Engineer: Two sequences to begin with. The target is a DJ-1/PfpI family protein from Paraburkholderia, possibly one domain of it: MQVAMMLYAGFRLLEVTGPMDVFHEANRLCGATLYEQHLVGTSPGPVLCSSGLAVGTTECLSDVRTAFDIVVVPGSPLIGSGREHRELVRWLGDAGCRVRRLASVSNGAFLLARAGLADRRCLKDGNVYSSRGVGDAIQMALAFVREDLGEAFARSIVKSLSSQP
The binder is an 84-residue minibinder, and this is the reference to start from: GLSEGEKELKEAFKEALRKAYKAKSEKEAKEALKEYKEAFLKLKDKGLLDESERRASAIAIKAIEKEKNIKNSLSKFAKIMLAN

A model of the two together, with the target as the first chain:
């Protein structure tokens, strides 16, 4: 499974790292790369999250050659300021119907709407998912693992991520 | 329910997972993976896998085949699958 985390200036770090750790834990429990994770930036070089951490990327949008099975679009407190996400919106519009699961977290859904992907009547297989925030993003990623690998895997991830003895 | 031939295919699939869990060498693990893939394809072609079993097997086979050493990955996957 090819997974892209979309990084753009001002993204909420936890809305990426929550789902990322779910997929990573699936890989760790299996001892194989079940989910190959890509950190896709809107431009070359590190991307600054809203809380001030510069996050390295695996590639930028102009260099994408991978057909992704899952794309995660985080939210940002800076959404609504306009032009800074035009390349991402265009890319989502061009590629979004070919992604098996196109997911947004919180107000990241506005980027999908700007790309023309909010109207389910325009989607042939209902591949667009949304979550309200970080907790729902983790549950959404667990739902993807449950669909892909079954209840036993999803339960094992929950146990592993739990601090319960 | 299931025909005798279909019951045999399902048992071969479970037995391939048991061999995968118990594999003690890379040679044994490669043989167990081959048997698991063969059983998986037969069940898939007859529509005897639910959607979760089909997806999990396809994803795991593809990922495990890319590993240089497959014994531990195959054993961990088989342990999880046999638990349910």
């Amino acid at each position: 499974m090819q997974v892209a985390m979309m990084l753009y200036a001002g993204f909420r770090l936890l809305e990426v790292t929550g789902p990322m750790d779910v997929f990573h834990e699936a890989n760790r429990l299996c001892g194989a790369t079940l989910y190959e994770q890509h950190l896709v930036g809107t431009s070359p070089g590190p991307v600054l999250c809203s809380s001030g951490l510069a996050v390295g990327t695996t590639e930028c949008l102009s260099d994408v050659r991978t057909a992704f099975d899952i794309v995660v679009v985080p939210g940002s407190p800076l959404i609504g300021s306009g032009r800074e996400h035009r390349e991402l919106v265009r890319w989502l519009g061009d590629a979004g119907c070919r992604v098996r699961r196109l997911a947004s977290v919180s107000n990241g859904a506005f980027l999908l709407a700007r790309a023309g992907l909010a109207d389910r009547r325009c989607l042939k297989d209902g591949n667009v998912y949304s979550s309200r925030g970080v907790g729902d993003a983790i549950q959404m990623a667990l739902a993807f693992v449950r669909e892909d690998l079954g209840e036993a895997f999803a339960r094992s991830i929950v146990k592993s991520l739990s601090s319960q003895p | 329910g299931l025909s005798e031939g279909e019951k045999e295919l399902k048992e071969a699939f479970k037995e391939a997972l048991r061999k995968a869990y118990k594999a003690k060498s890379e040679k044994e693990a490669k043989e167990a993976l081959k048997e698991y893939k063969e059983a998986f394809l037969k069940l898939k072609d007859k529509g005897l896998l639910d959607e979760s079993e089909r997806r999990a097997s396809a994803i795991a086979i593809k990922a495990i085949e890319k590993e240089k050493n497959i014994k531990n990955s195959l054993s961990k996957f088989a342990k999880i699958m046999l638990a349910n």
Which part of the target does it sit on?

Analyst: Mostly two helical stretches and the loop beside them. On the target these are L29 and C30, running into loop residues G31 to L34, and then E147 to L149 and A152 to S156. Target M1, R100 and R101 lie at the edge. The binder uses helix 3, helix 4 and the loop between them. On helix 3, R55 lies along target E147 and D148, with target R100 and R101 also close. A56 pairs backbone to backbone with D148, I59 covers M1, L34, D148 and L149, and A63 meets L34. E67, in the loop, rests on target A32. On helix 4, S73 hydrogen-bonds to the backbone of G31, K76 lies on C30, F77 on F153, and I80 on A152 and F153.

Engineer: How far can these answers be trusted?

Analyst: They are predictions. Poses and outcomes alike come from a structure prediction model and how it rates each interface; nothing here is measured.

Engineer: The first candidate is E67K, in the loop. Pick the right word for its predicted binding: stronger or weaker?

Analyst: Neither; it is predicted to be about equal, so E67 stays in the reference. The glutamate rests on target A32. The lysine does too, and its side chain adds a hydrogen bond to the backbone of G31. That extra bond brings no predicted gain, perhaps because one charged side chain simply replaces another beside a small, uncharged patch.

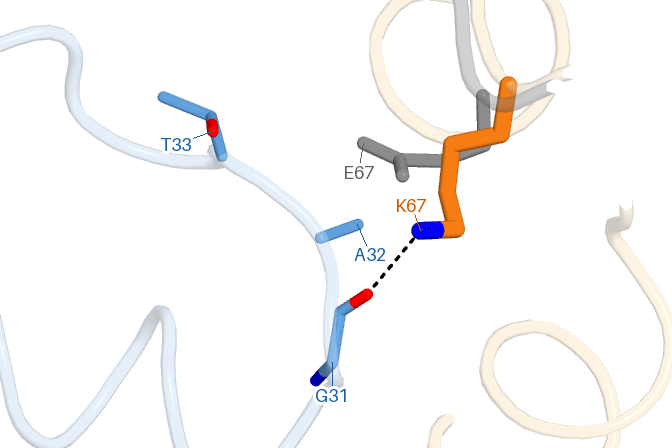
E67K beside target G31, A32 and T33, with the old side chain in gray, the new one in orange and the target's residues in blue. Each close-up shows one of several predicted models, with close polar atoms joined by dashes; only those that persist from model to model count as bonds in the text.

Engineer: Same position, E67A. I was wondering whether this replacement makes a weaker binder of the target, by prediction.

Analyst: Not weaker; stronger, by prediction, and E67A joins the reference. Alanine only grazes target G31 and A32, so the gain doesn't come from added contact. A likely reason is that a small, uncharged residue suits this patch better than a charged one.

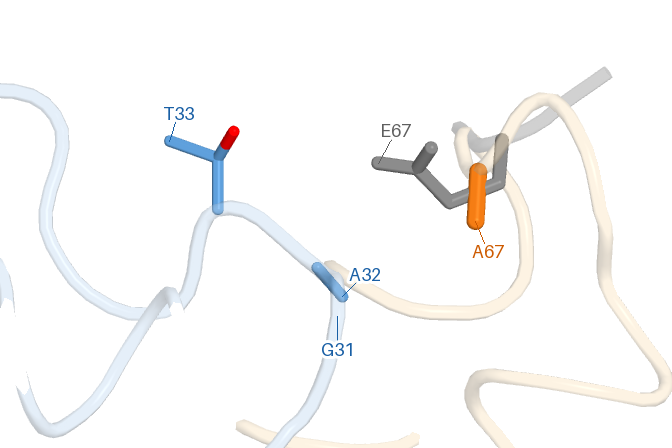
E67A beside target G31, A32 and T33.

Engineer: Now R55I/A56S, two neighbors on helix 3. Gain, loss or no change?

Analyst: Loss, and a large one in the predictions; the reference keeps R55 and A56. There, the R55 side chain hydrogen-bonds to the backbone of target E147 and lies against E147 and D148, while A56 makes its backbone pairing with D148 and touches L149. The model settles on no reliable pose for the variant, so its new contacts can't be read. Isoleucine can't offer a positive charge to the two acidic residues, which probably hurts, but the share due to A56S is unknown.

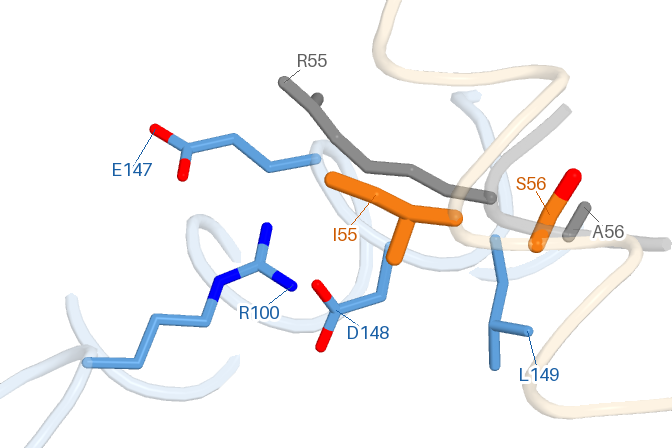
R55I/A56S beside target R100, E147, D148 and L149.

Engineer: A56M/F77L next, one replacement on each helix. Would ordering it give me a better binder than I have now?

Analyst: No, a worse binder is predicted, so neither replacement is kept. A56 sits close against target D148 and L149, and F77 lies on F153. The variant's placement is uncertain. Methionine may be too bulky where alanine fits so closely, though losing the aromatic ring at 77 could matter as well, and the pair doesn't separate them.

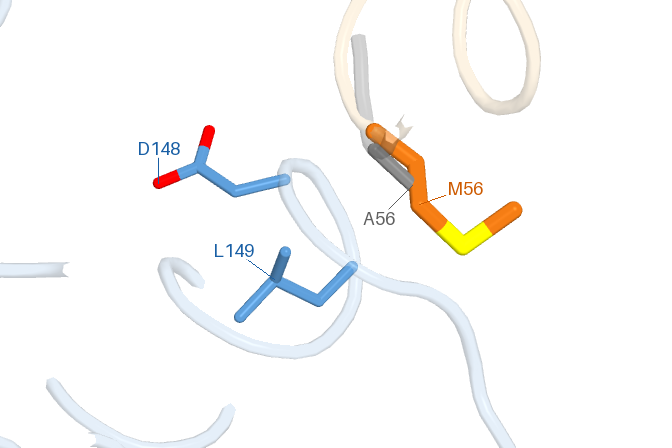
A56M beside target D148 and L149.

Engineer: Is the R55L/F77Y variant predicted to bind the target better or worse than the running best?

Analyst: Far worse than the reference, according to the model, and the reference is unchanged. R55 again gives up its place along target E147 and D148, this time to leucine, and F77 on F153 gains a hydroxyl as tyrosine. No dependable pose emerges. The lost positive charge is a plausible cause, since isoleucine at 55 also appeared in a failing pair, but tyrosine's part can't be ruled out.

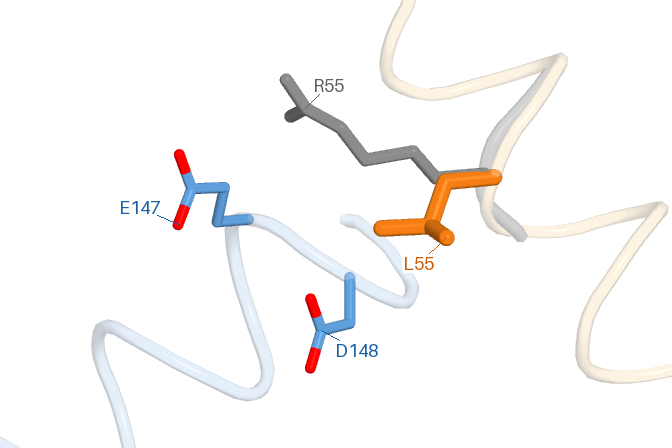
R55L, laid onto the earlier design's pose, beside target E147 and D148.

Engineer: Is the A63L/S73I variant worth synthesizing if my goal is tighter predicted binding?

Analyst: No, it probably binds far worse, and A63 and S73 stay. A63, on helix 3, touches target L34. S73, on helix 4, hydrogen-bonds through its side chain to the backbone of G31. Isoleucine has no polar group to make that bond, which may be costly. Leucine's extra bulk at 63 is just as open to suspicion, and the model gives no trustworthy pose to decide between them.

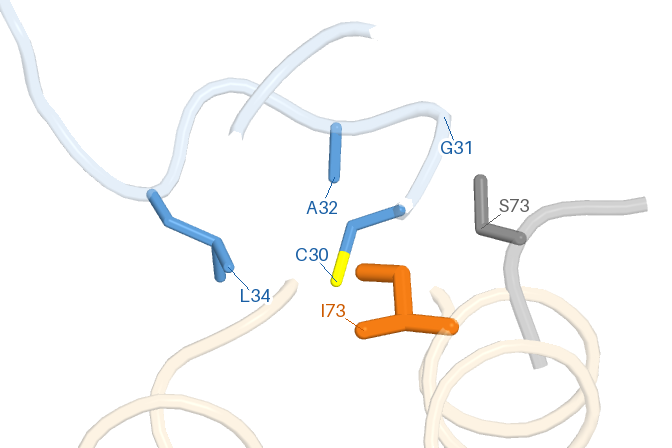
S73I beside target C30, G31, A32 and L34.

Engineer: I64R/K76N, then. Pick the right word for its predicted binding: stronger or weaker?

Analyst: Weaker, and by a wide margin in the predictions; the reference stands. Both I64 and K76 lie against target C30, one from each helix. Arginine puts a charge where a nonpolar side chain was, and asparagine is shorter than lysine. Either could loosen the contact with C30, but the variant's pose is too uncertain to show which does.

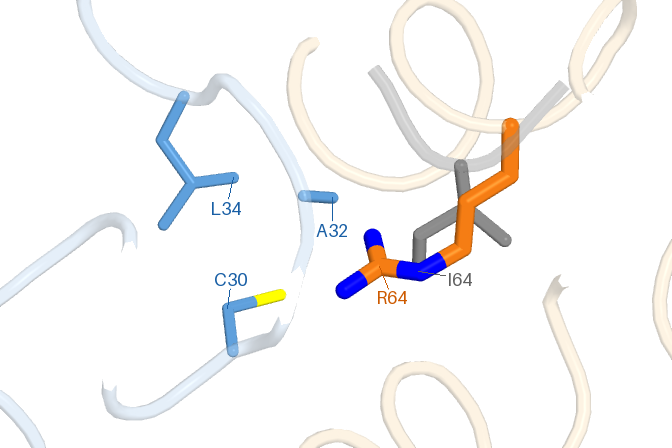
I64R, laid onto the earlier design's pose, beside target C30, A32 and L34.

Engineer: At the C-terminal end, A83Q/N84V. Is this change predicted to make the binder a weaker one?

Analyst: Not weaker; it is predicted to be stronger, and both replacements enter the reference. A83 makes no lasting contact, while Q83 lightly touches target A152 and R155. N84 brushes A152, and V84 lets go of it. Glutamine's longer, polar side chain may help by reaching the target, but the two were only tried together.

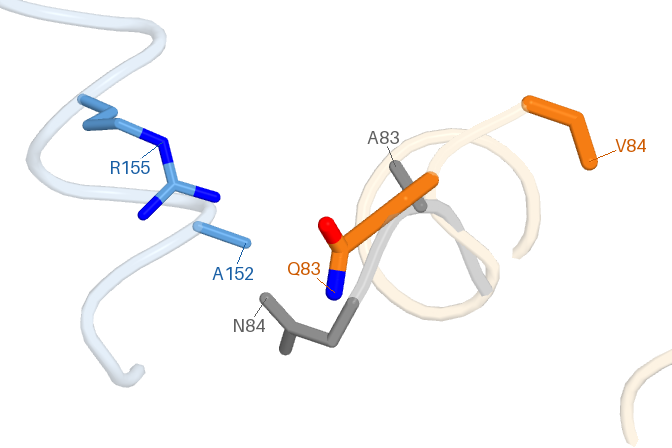
A83Q/N84V beside target A152 and R155.

Engineer: I59A/I80L trims one isoleucine and reshapes another. Gain, loss or no change?

Analyst: Loss, again a large one by prediction, so both isoleucines remain. This time the contacts are modelled. I59 covers target M1, L34, D148 and L149, but A59 keeps only M1. I80 touches A152 and F153, but L80 keeps only F153. The A56 backbone pairing with D148 disappears too, and R55 moves from E147 to R100. The smaller side chain at 59 probably leaves a gap, though the cost of I80L can't be separated.

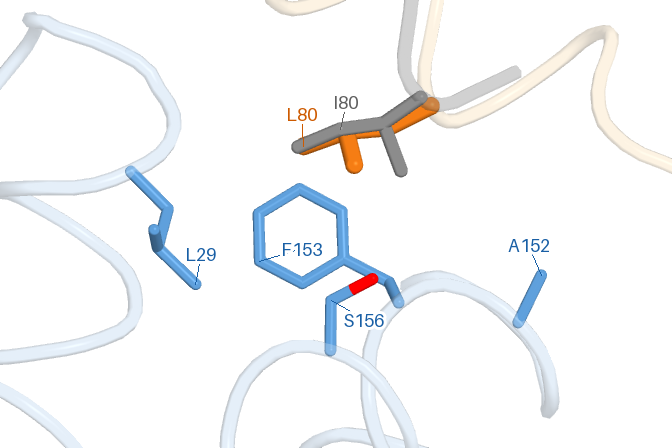
I80L beside target L29, A152, F153 and S156.

Engineer: K71P/L74F lies near the start of helix 4. Would ordering it give me a better binder?

Analyst: Yes, a better binder is predicted, and both replacements are carried forward. Neither position has a steady target contact before or after, so the interface doesn't explain the gain. Proline is often tolerated in the first turn of a helix, so an effect on the binder's own fold is possible, but that is only a guess.

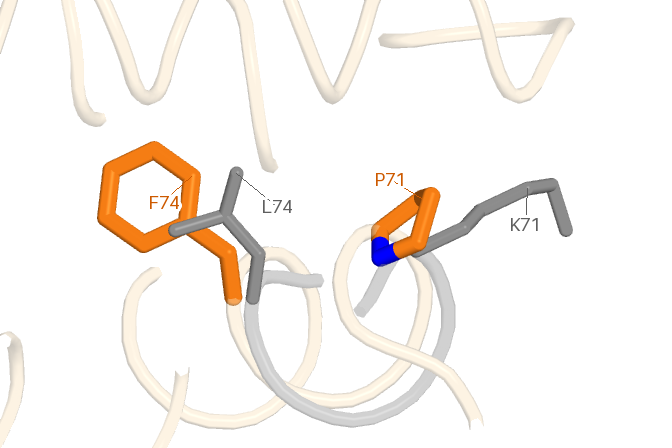
K71P/L74F, with no target residue close enough to be drawn.

Engineer: Is I59W/S73V predicted to bind better or worse than the running best?

Analyst: Much worse than the reference, the model predicts, and nothing is kept. I59 fills the space among target M1, L34, D148 and L149, and the S73 side chain hydrogen-bonds to the backbone of C30 and G31. Tryptophan may be too large for that space, and valine can't make the hydrogen bond. With the pose unresolved, the blame stays shared.

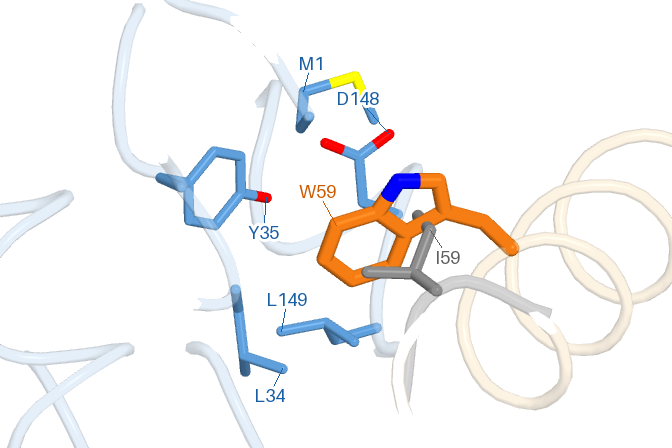
I59W beside target M1, L34, Y35, D148 and L149.

Engineer: Is F77M/I80E worth synthesizing, if what I want is a binder with tighter predicted binding?

Analyst: No, it probably binds far worse, and F77 and I80 stay. F77 lies on target F153, and I80 sits among L29, A152 and F153. Glutamate would put a negative charge among those nonpolar side chains, a likely reason for the loss. Methionine also removes the ring at 77, and the model finds no firm pose that would weigh the two.

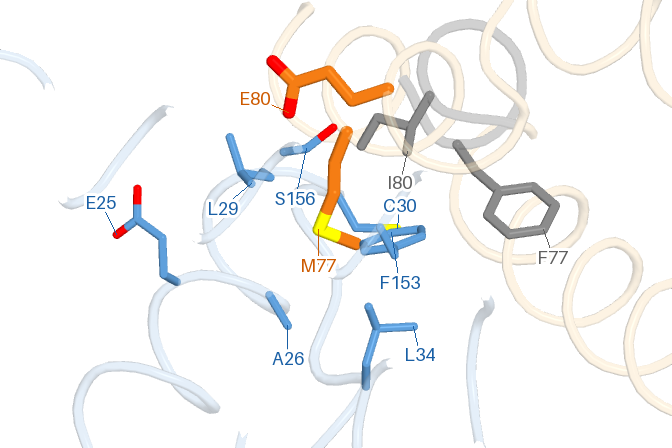
F77M/I80E, laid onto the earlier design's pose, beside target residues including L29, C30, L34, F153 and S156.

Engineer: A67E/F74L restores two original residues. Stronger or weaker, by prediction?

Analyst: Weaker, by prediction, so A67 and F74 stay. E67 rests on target A32, as alanine does, and its side chain adds a hydrogen bond to the backbone of T33. I64 loses C30 while F77 gains it. Position 74 still touches nothing on the target. The result agrees with E67A helping when tried alone: the charge seems unwelcome here even with an extra hydrogen bond. How much F74L adds is unknown.

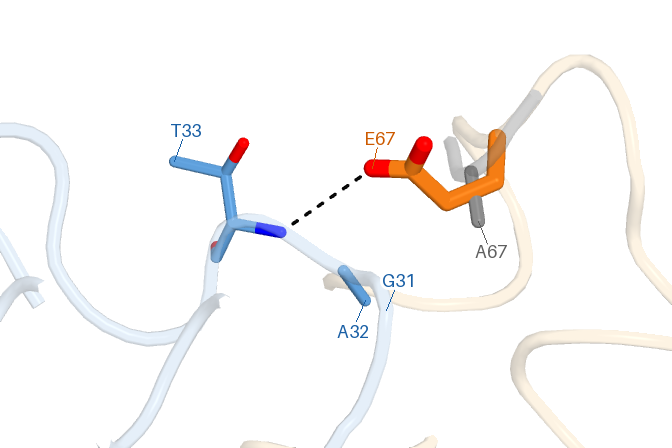
A67E beside target G31, A32 and T33.

Engineer: I was wondering whether A56N/Q83R is predicted to make this a weaker binder.

Analyst: Yes, a weaker binder is predicted, and the reference holds. N56 still touches target L149, but a side-chain hydrogen bond to the backbone of D148 replaces the backbone pairing. Q83 lies on A152 and hydrogen-bonds to R155, whereas R83 has no steady contact. Arginine may be repelled by R155, which carries the same charge, but the loss can't be pinned on either replacement.

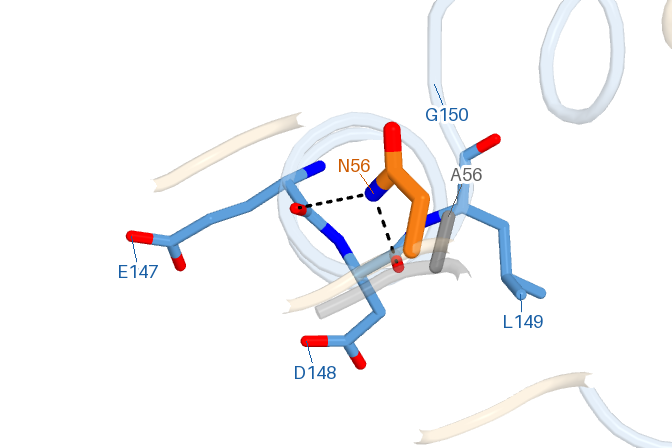
A56N beside target E147, D148, L149 and G150.

Engineer: A67L/I80L: gain, loss or no change?

Analyst: Loss, and a large one in the model's view; A67 and I80 are retained. A67 rests on target A32, and I80 on L29, A152 and F153. Leucine at 67 may be too big for a spot where alanine does well. Leucine at 80 has the same size as isoleucine but a different shape, and it has now appeared in two failing pairs. The variant's pose is too unsure to say more.

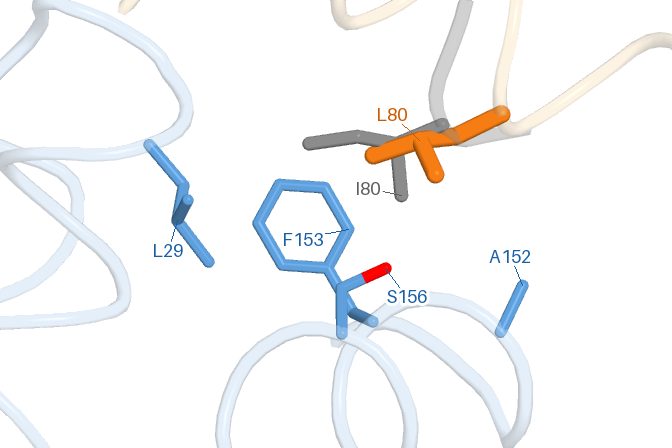
I80L, laid onto the earlier design's pose, beside target L29, A152, F153 and S156.

Engineer: And E51K/S75K, one on each helix. Would it be a better binder than I have now?

Analyst: Yes, a better binder is predicted, and both lysines join the reference. Neither position touches the target before or after, and the R55 side chain even loses its hydrogen bond to the backbone of target E147. The contacts don't account for this gain.

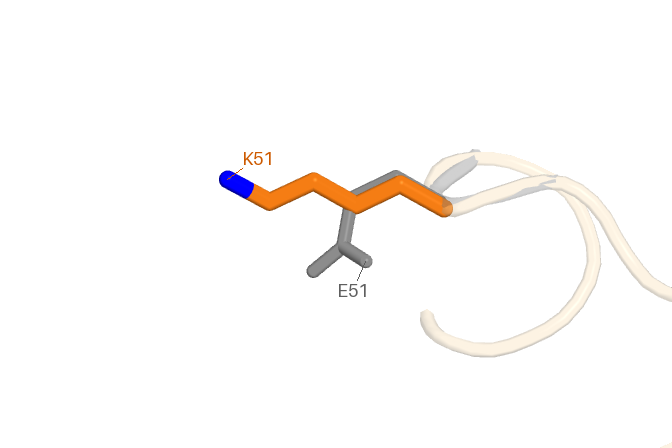
E51K, with no target residue close enough to be drawn.

Engineer: Where does that leave the design?

Analyst: This last reference is the overall best, predicted to be far better than the starting design. It carries E51K, E67A, K71P, L74F, S75K, A83Q and N84V: GLSEGEKELKEAFKEALRKAYKAKSEKEAKEALKEYKEAFLKLKDKGLLDKSERRASAIAIKAIEKAKNIPNSFKKFAKIMLQV

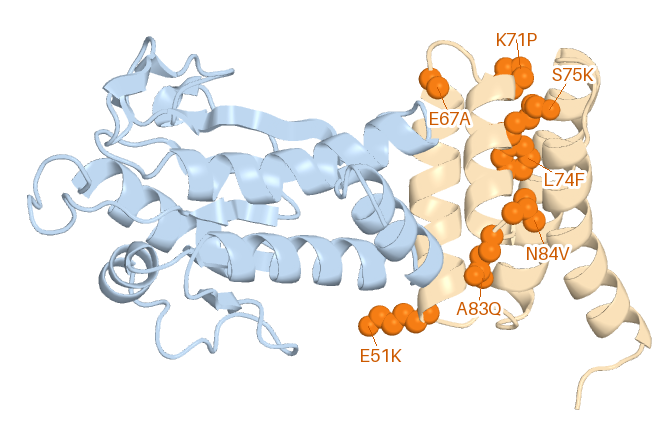
The whole final complex, with the target in pale blue, the binder in pale orange and the side chains that differ from the start as orange spheres.

Engineer: What does this target want from a binder, then?

Analyst: The predictions favor leaving the core of the interface alone. Position 55 favors arginine, which forms a salt bridge with target D148 in the final model; both nonpolar substitutes came in failing pairs. Position 56 favors alanine, close against D148 and L149, since serine, methionine and asparagine all appeared in losing pairs. Position 59 favors isoleucine over a smaller or much larger side chain, and 80 favors isoleucine on L29, A152 and F153, with a charge there looking especially risky. F77 on F153 and S73 at the G31 backbone also look worth keeping, as do A63 by L34 and I64 and K76 on C30. All of this rests on paired replacements, so no single position is proven decisive.

The clearest lesson is at 67, beside G31 and A32. Alanine beat glutamate on its own, lysine only matched glutamate, and leucine failed in company. Small and uncharged is the favored choice, even when a larger side chain could add a hydrogen bond. At 83, glutamine near A152 and R155 looks better than arginine, with the same doubt about pairs. Finally, the predicted gains at 71 and 74, and at 51 and 75, came without target contact, so positions away from the interface deserve testing too, though the reason they help remains open.